Biochemist: How does a small helical protein cover a surface that mixes greasy side chains with an arginine and exposed backbone? Burying the first is favorable, but the polar groups need partners to replace water. The target is the FAD-binding FR-type domain of the electron transfer subunit of Clostridium perfringens dihydroorotate dehydrogenase B (NAD(+)).

Its sequence is: MEYFKGKVKENIELVEGIYSLVVEHEAKINAGQFYMIKTPNTFLGRPISVCEVNGNDVRFVYATVGAGTNEMKKMISGDEIEIIGPLGNGFDI

The 63-residue starting minibinder is: MSERIRRVLAELDEEYEDDVRGMELLARLAGISPENLRRALEEYRRLHEEEKREVARRLEAEE

Folding the sequences together gives this model.
Amino acid sequence: MEYFKGKVKENIELVEGIYSLVVEHEAKINAGQFYMIKTPNTFLGRPISVCEVNGNDVRFVYATVGAGTNEMKKMISGDEIEIIGPLGNGFDI
Amino acid sequence: MSERIRRVLAELDEEYEDDVRGMELLARLAGISPENLRRALEEYRRLHEEEKREVARRLEAEE
Repeated sequence: MEYFKGKVKENIELVEGIYSLVVEHEAKINAGQFYMIKTPNTFLGRPISVCEVNGNDVRFVYATVGAGTNEMKKMISGDEIEIIGPLGNGFDI
Repeated sequence: MSERIRRVLAELDEEYEDDVRGMELLARLAGISPENLRRALEEYRRLHEEEKREVARRLEAEE
């Protein structure tokens, strides 16, 4: 599992309860996997999925299912976040 | 362990359960394979249990 920093470019509601979060980053991120998104005010990040990768920009999609993901709605352009993952790659056989 | 600590840990469990439901929904919406979802859920469960132990340790030190 790897740790990256990213900067929020947009955080918009696509439909009720489903958000698109676009983040500029310096690392390789893979579509089709889950990553933890951590803001400075939280201990553990929230697991959300990568929908699209476009160069140094990545689009995550998340659902507002609880308190943590409802706090994610408050992110604005320019906010710095940590990206941790991908989830499930820590145990190769 | 104090009642306050038990309530904090219960709140973490509630948020974890919400996040698991969110991951299952997102796997369907984003087309994430069942295998990737299962691996992600397993690792998230482990991280959640570790978070609970760390939070409990910190709160006990404050008491």

Structural biologist: All the structures and binding effects here come from computation, not from measurement. The binder lays two helices across the site. The first meets target R46, P47 and F34, while the second runs past target F34, L87, G88 and L44.

Biochemist: What does D18N/M23F do?

Structural biologist: Computed binding goes down. In the first helix, D18 lay against target V65 and G66, and M23 against target F34 and P47. The variant has no reliable placement, so I cannot tell whether the lost charge or the rigid ring is responsible.

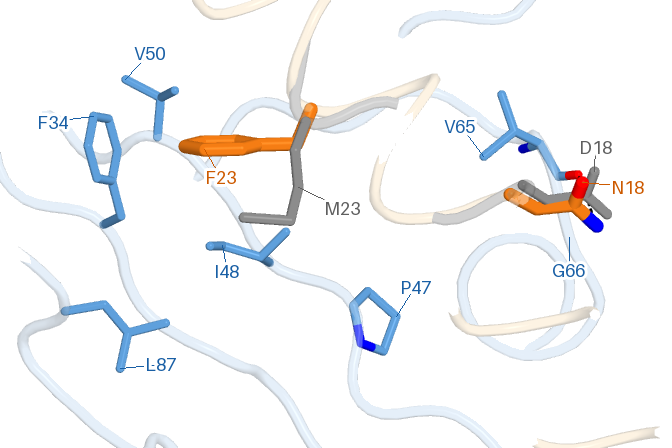
D18N/M23F near target F34, P47, V65 and G66, with old side chains gray, new ones orange and target residues blue. Each close-up shows one of several predicted models, with close polar atoms joined by dashes; the text goes by what most predictions agree on, which may be fewer bonds.

Biochemist: And L29I/L37S/Y44F/K52L?

Structural biologist: This is a better predicted binder and becomes the best design so far. I29 settles against target I18, which the leucine only grazed. F44 keeps the tyrosine's contacts with target M36 and P47 and adds target L44, perhaps because that greasy patch suits a ring without a hydroxyl. S37 largely lets go of target F34, and position 52 stays off the interface. Binder E51 also gains a hydrogen bond to the target's L44 backbone. No single substitution can take the credit.

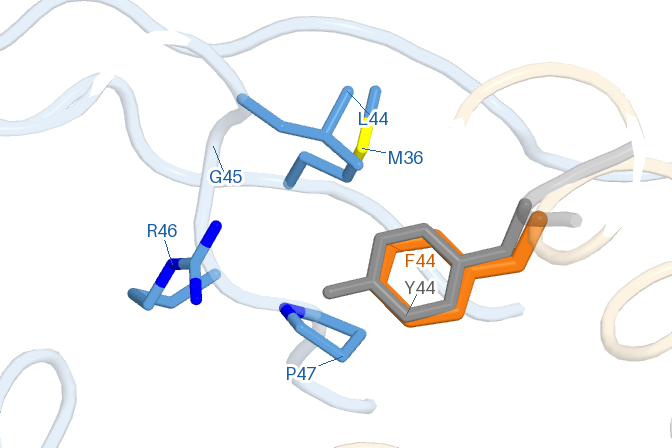
Y44F beside target M36, L44 and P47.

Biochemist: On that background, what about N36L/R39H?

Structural biologist: The pair is predicted to weaken binding. In the second helix, N36 and R39 hydrogen-bonded to the backbone of target G32 and G88, respectively. Their replacements merely skim the surface, plausibly leaving those backbone groups without partners.

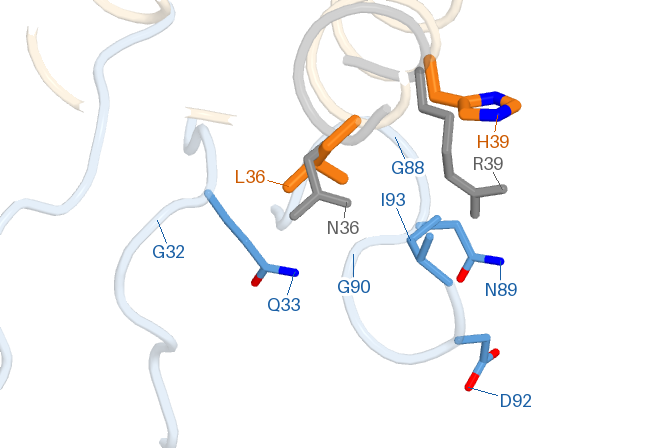
N36L/R39H near target G32, Q33 and G88.

Biochemist: How does E15P/D18A fare?

Structural biologist: Computed binding falls sharply. E15 made a salt bridge with target R46 and a hydrogen bond to the target's G68 backbone, while D18 met target V65 and G66. No dependable complex emerges. Two acids are gone, and proline may also disrupt the first helix.

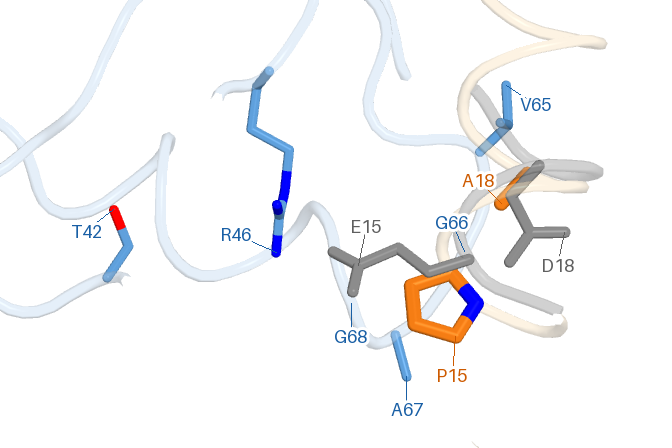
E15P/D18A with target R46, V65, G66 and G68.

Biochemist: What happens with D18I/D19G/L47V?

Structural biologist: It is a far poorer predicted binder. Besides replacing D18, it removes the D19 carboxylate that paired with target R46 and shortens L47, which lay against target M1, M36 and L44. The new contacts are uncertain, although glycine and valine both tend to favor helices less than the residues they replace.

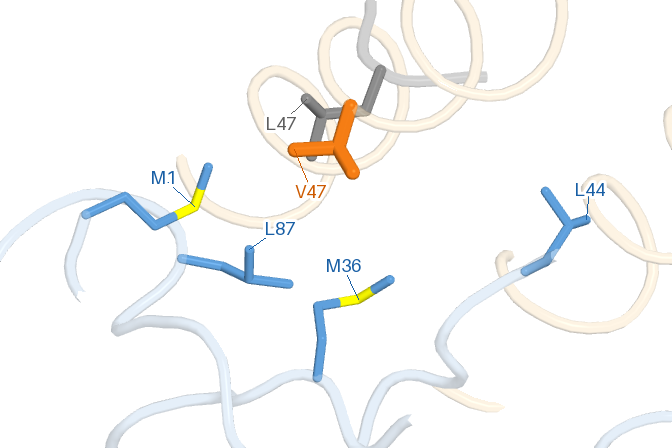
L47V near target M1, M36 and L44.

Biochemist: And M23R/R39H/R58M?

Structural biologist: These are predicted to weaken binding greatly, leaving no trustworthy arrangement. M23R puts a charge where methionine covered target F34 and P47, a likely penalty. R39H again removes the arginine that bonded to target G88, whereas R58 only brushed target F43.

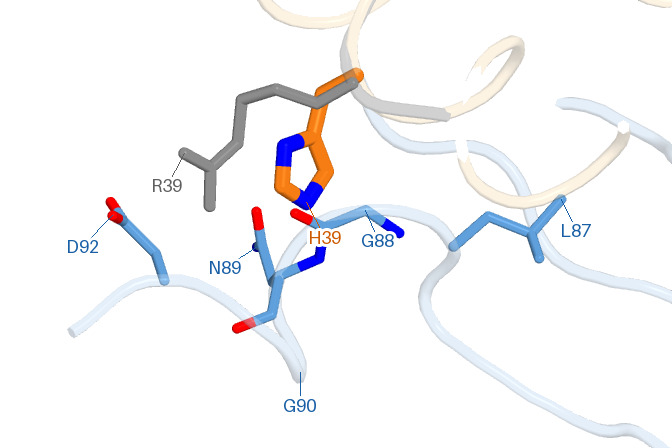
R39H near target L87, G88 and N89, with the variant laid onto the earlier design's pose.

Biochemist: What comes of M23F/L26Y/R39T?

Structural biologist: Computed binding drops a long way. L26 nestled among target F34, I48, V61, Y62 and A63, about one helical turn from binder M23. Two aromatic rings may crowd that face, and threonine probably cannot match arginine's reach to target G88. Without a credible model of the complex, both ideas remain inferences.

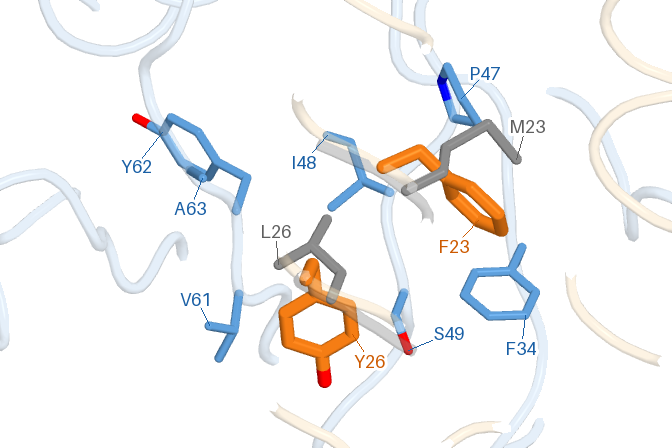
M23F/L26Y among target F34, P47, V61 and Y62.

Biochemist: How about D19Y/M23W/I32N?

Structural biologist: This variant is a much poorer predicted binder, and its position on the target is unresolved. It loses an acid facing target R46 and brings a bulky ring toward target F34 and P47. It also makes binder loop residue 32 polar, where isoleucine covered target G32, F34 and S49. Any of these could contribute.

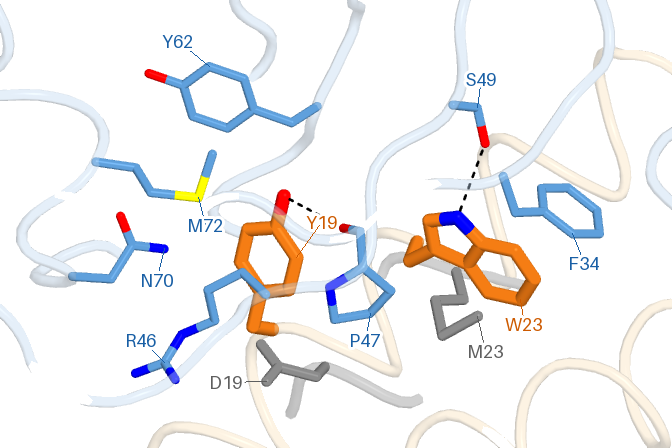
D19Y/M23W near target F34, R46 and P47.

Biochemist: What does E43D do alone?

Structural biologist: Computed binding is essentially unchanged, so it is not kept. E43 hydrogen-bonded to the target backbone at G88. The shorter aspartate bonds to target G88, N89 and G90 and touches F91. However, binder N36 loses its bond to target G32, and binder L26 its contact with target I48, so gains and losses may cancel.

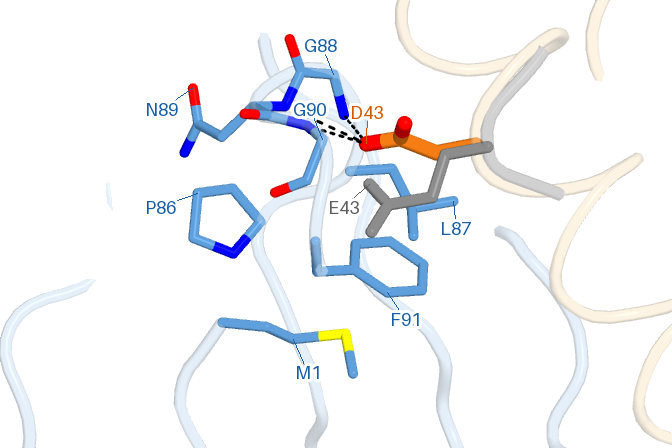
E43D beside target G88, N89, G90 and F91.

Biochemist: And D19S?

Structural biologist: It is predicted to weaken binding. Serine still touches target P47 but cannot form the salt bridge with target R46, and binder E15 loses its bond to target G68. Because this substitution stands alone, it is good evidence that the acid at 19 matters.

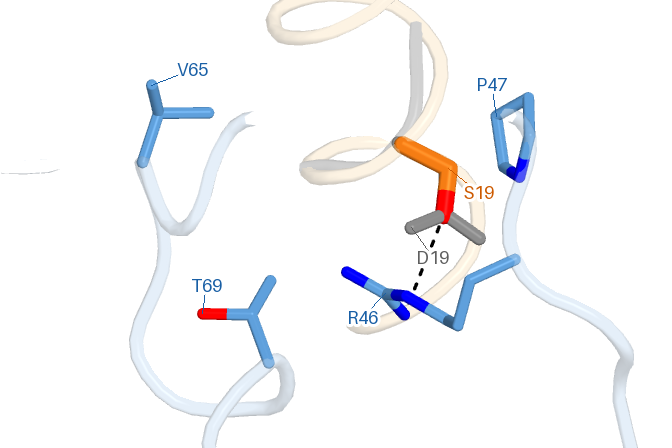
D19S beside target R46 and P47.

Biochemist: Where does M23Q/A40F lead?

Structural biologist: To a poorer predicted binder. Q23 trades methionine's contacts with target F34 and P47 for a hydrogen bond to target S49. F40 keeps alanine's neighbors, target F34 and L87, and reaches P47. The binder shifts, suggesting that the ring needs extra room, that methionine was holding it in place, or both.

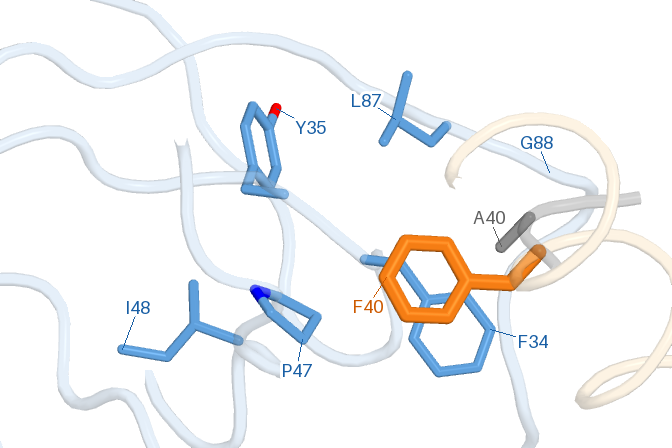
A40F among target F34, P47 and L87.

Biochemist: What about S37E?

Structural biologist: Predicted binding holds about level, and serine stays. Either side chain makes only glancing contact with target F34, so the added charge apparently has little to act on.

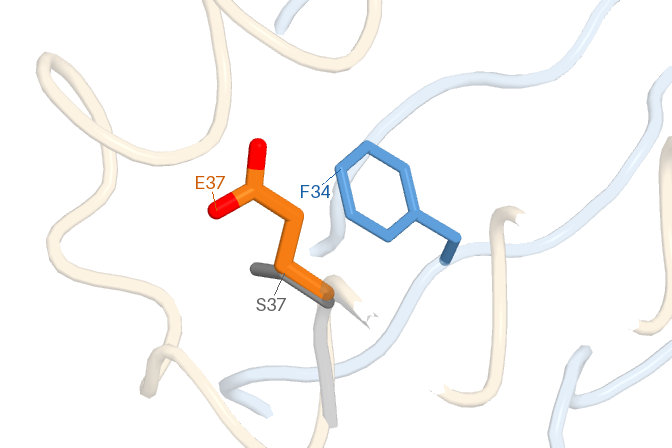
S37E near target F34.

Biochemist: And D19Y/I32M/E51F?

Structural biologist: Computed binding goes down steeply. D19 paired with target R46, I32 rested on target G32, F34 and S49, and E51 met target F43 while bonding to the target's L44 backbone. The replacements cannot be placed with confidence. Losing D19 is a reasonable suspect given D19S, but the others may add to the cost.

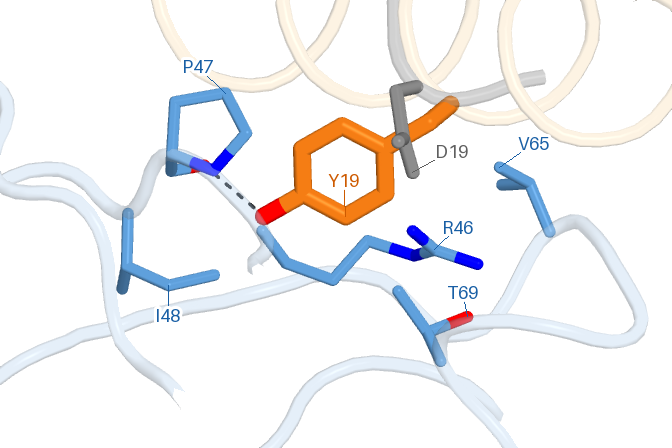
D19Y near target R46, P47 and V65.

Biochemist: What is the result of L26G/A40S/E43D?

Structural biologist: Computed binding goes up, making this the best design so far. S40 retains contact with target F34 and L87 and adds a hydrogen bond to the L87 backbone. D43 again engages the target backbone from G88 to G90. G26 gives up most of leucine's contacts, yet binder A27 now reaches target F34, binder I29 reaches target V61, and the binder's own R46 bonds to the target's F91 backbone. E43D alone made little difference, so perhaps removing the leucine lets the helices seat differently, though its share cannot be separated from serine's.

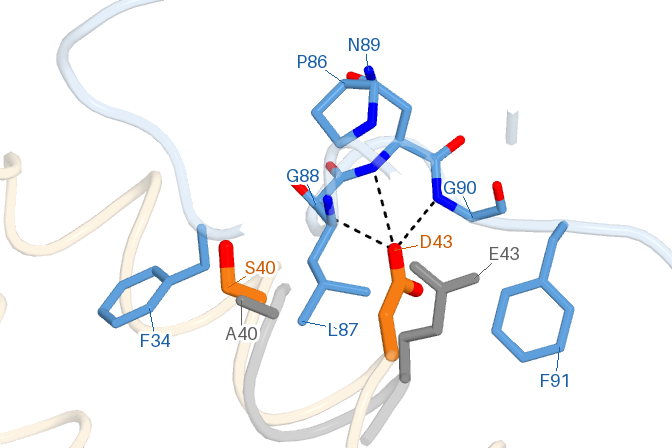
A40S/E43D with target F34, L87, G88, N89 and G90.

Biochemist: What does E60A do on that background?

Structural biologist: It leaves computed binding about where it was and is not carried forward. Neither glutamate nor alanine makes lasting contact with the target.

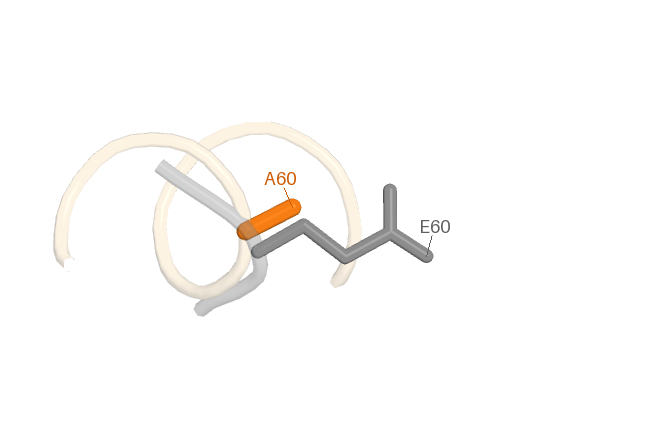
E60A, with no target residue close enough to be drawn.

Biochemist: How does L25I/N36M turn out?

Structural biologist: It is predicted to strengthen binding, and both substitutions are kept. I25 rests against target A63, which leucine hardly reached. Binder N36 by now only brushed target G32, and its replacement lies along target Q33. There was thus no hydrogen bond to sacrifice, unlike with N36L, but either new contact could explain the gain.

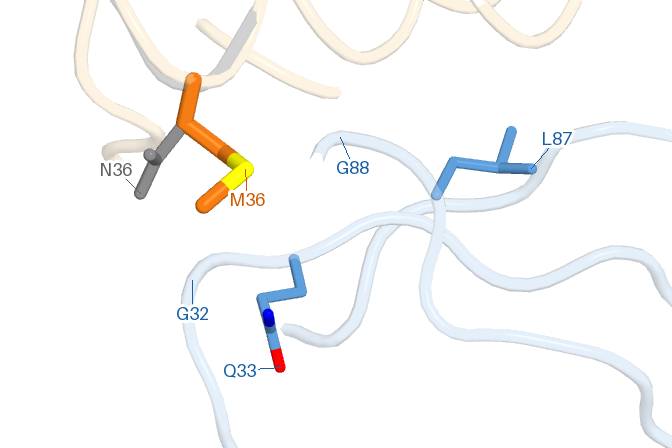
N36M beside target G32 and Q33.

Biochemist: And D19E/I25M/R46M/E50W?

Structural biologist: That gives a poorer predicted binder. E19 preserves the salt bridge to target R46 but leaves target P47, while M25 still meets target A63. Binder M46 touches target F91 without arginine's hydrogen bond. W50 spreads over target F43, L44 and I93, where glutamate just grazed I93. The losses may outweigh that added surface, but the four effects are entangled.

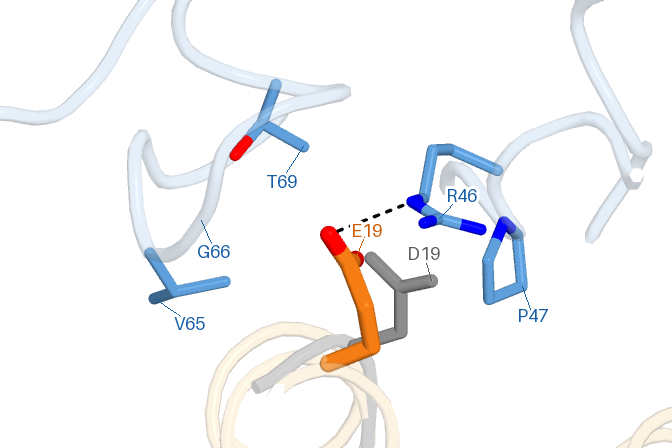
D19E near target R46 and P47.

Biochemist: What about E50L?

Structural biologist: Computed binding rises, and the substitution is kept. Glutamate scarcely reached target I93, whereas leucine sits against both F91 and I93 in that target loop. A helix-friendly hydrophobic side chain probably suits this greasy pair better than a charge does.

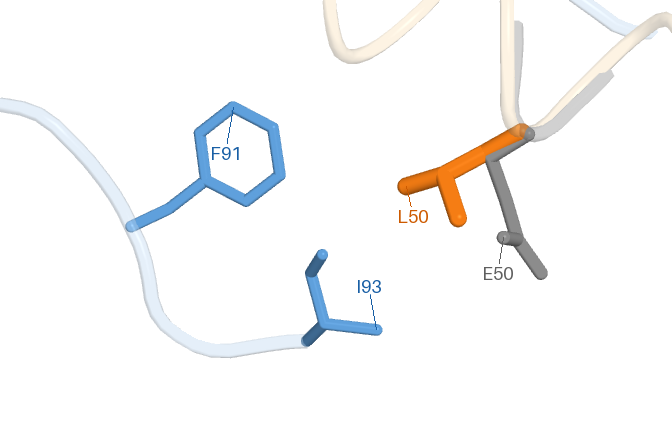
E50L beside target F91 and I93.

Biochemist: Which design is best overall?

Structural biologist: The one carrying L25I/L26G/L29I/N36M/L37S/A40S/E43D/Y44F/E50L/K52L. It is a far better predicted binder than the start, with a confidently modelled interface.

Its sequence is: MSERIRRVLAELDEEYEDDVRGMEIGARIAGISPEMSRRSLEDFRRLHELELREVARRLEAEE

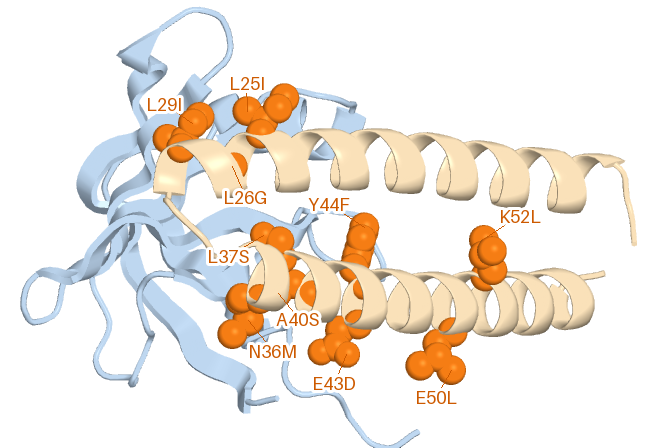
The whole final complex, with the target pale blue, the binder pale orange and side chains that differ from the start as orange spheres.

Biochemist: So what does this target want from a binder?

Structural biologist: The predictions favor acids at binder positions 15 and 19 around target R46, with the clearest evidence for aspartate at 19. They also favor partners for the target backbone from G88 to F91, supplied by binder R39, D43 and R46, although glutamate at 43 did about as well in the direct comparison.

Around those polar anchors, they favor hydrophobic side chains: binder M23 and I32 over target F34, binder F44 and L47 over target M36 and L44, isoleucines at 25 and 29 against target A63 and I18, and binder L50 against target F91 and I93. Small residues appear to suit positions 26 and 40. In the final model, the binder's G26 backbone hydrogen-bonds to target S49, while S40 fits against target F34 and L87 without its earlier hydrogen bond.

The predictions argue against removing the acids in the first helix's binding face, replacing R39, putting aromatic rings at 19, 23, 26 or 40, or making 23 polar. Most of those warnings come from combined substitutions, so they are less certain than the preferences for aspartate at 19 and leucine at 50.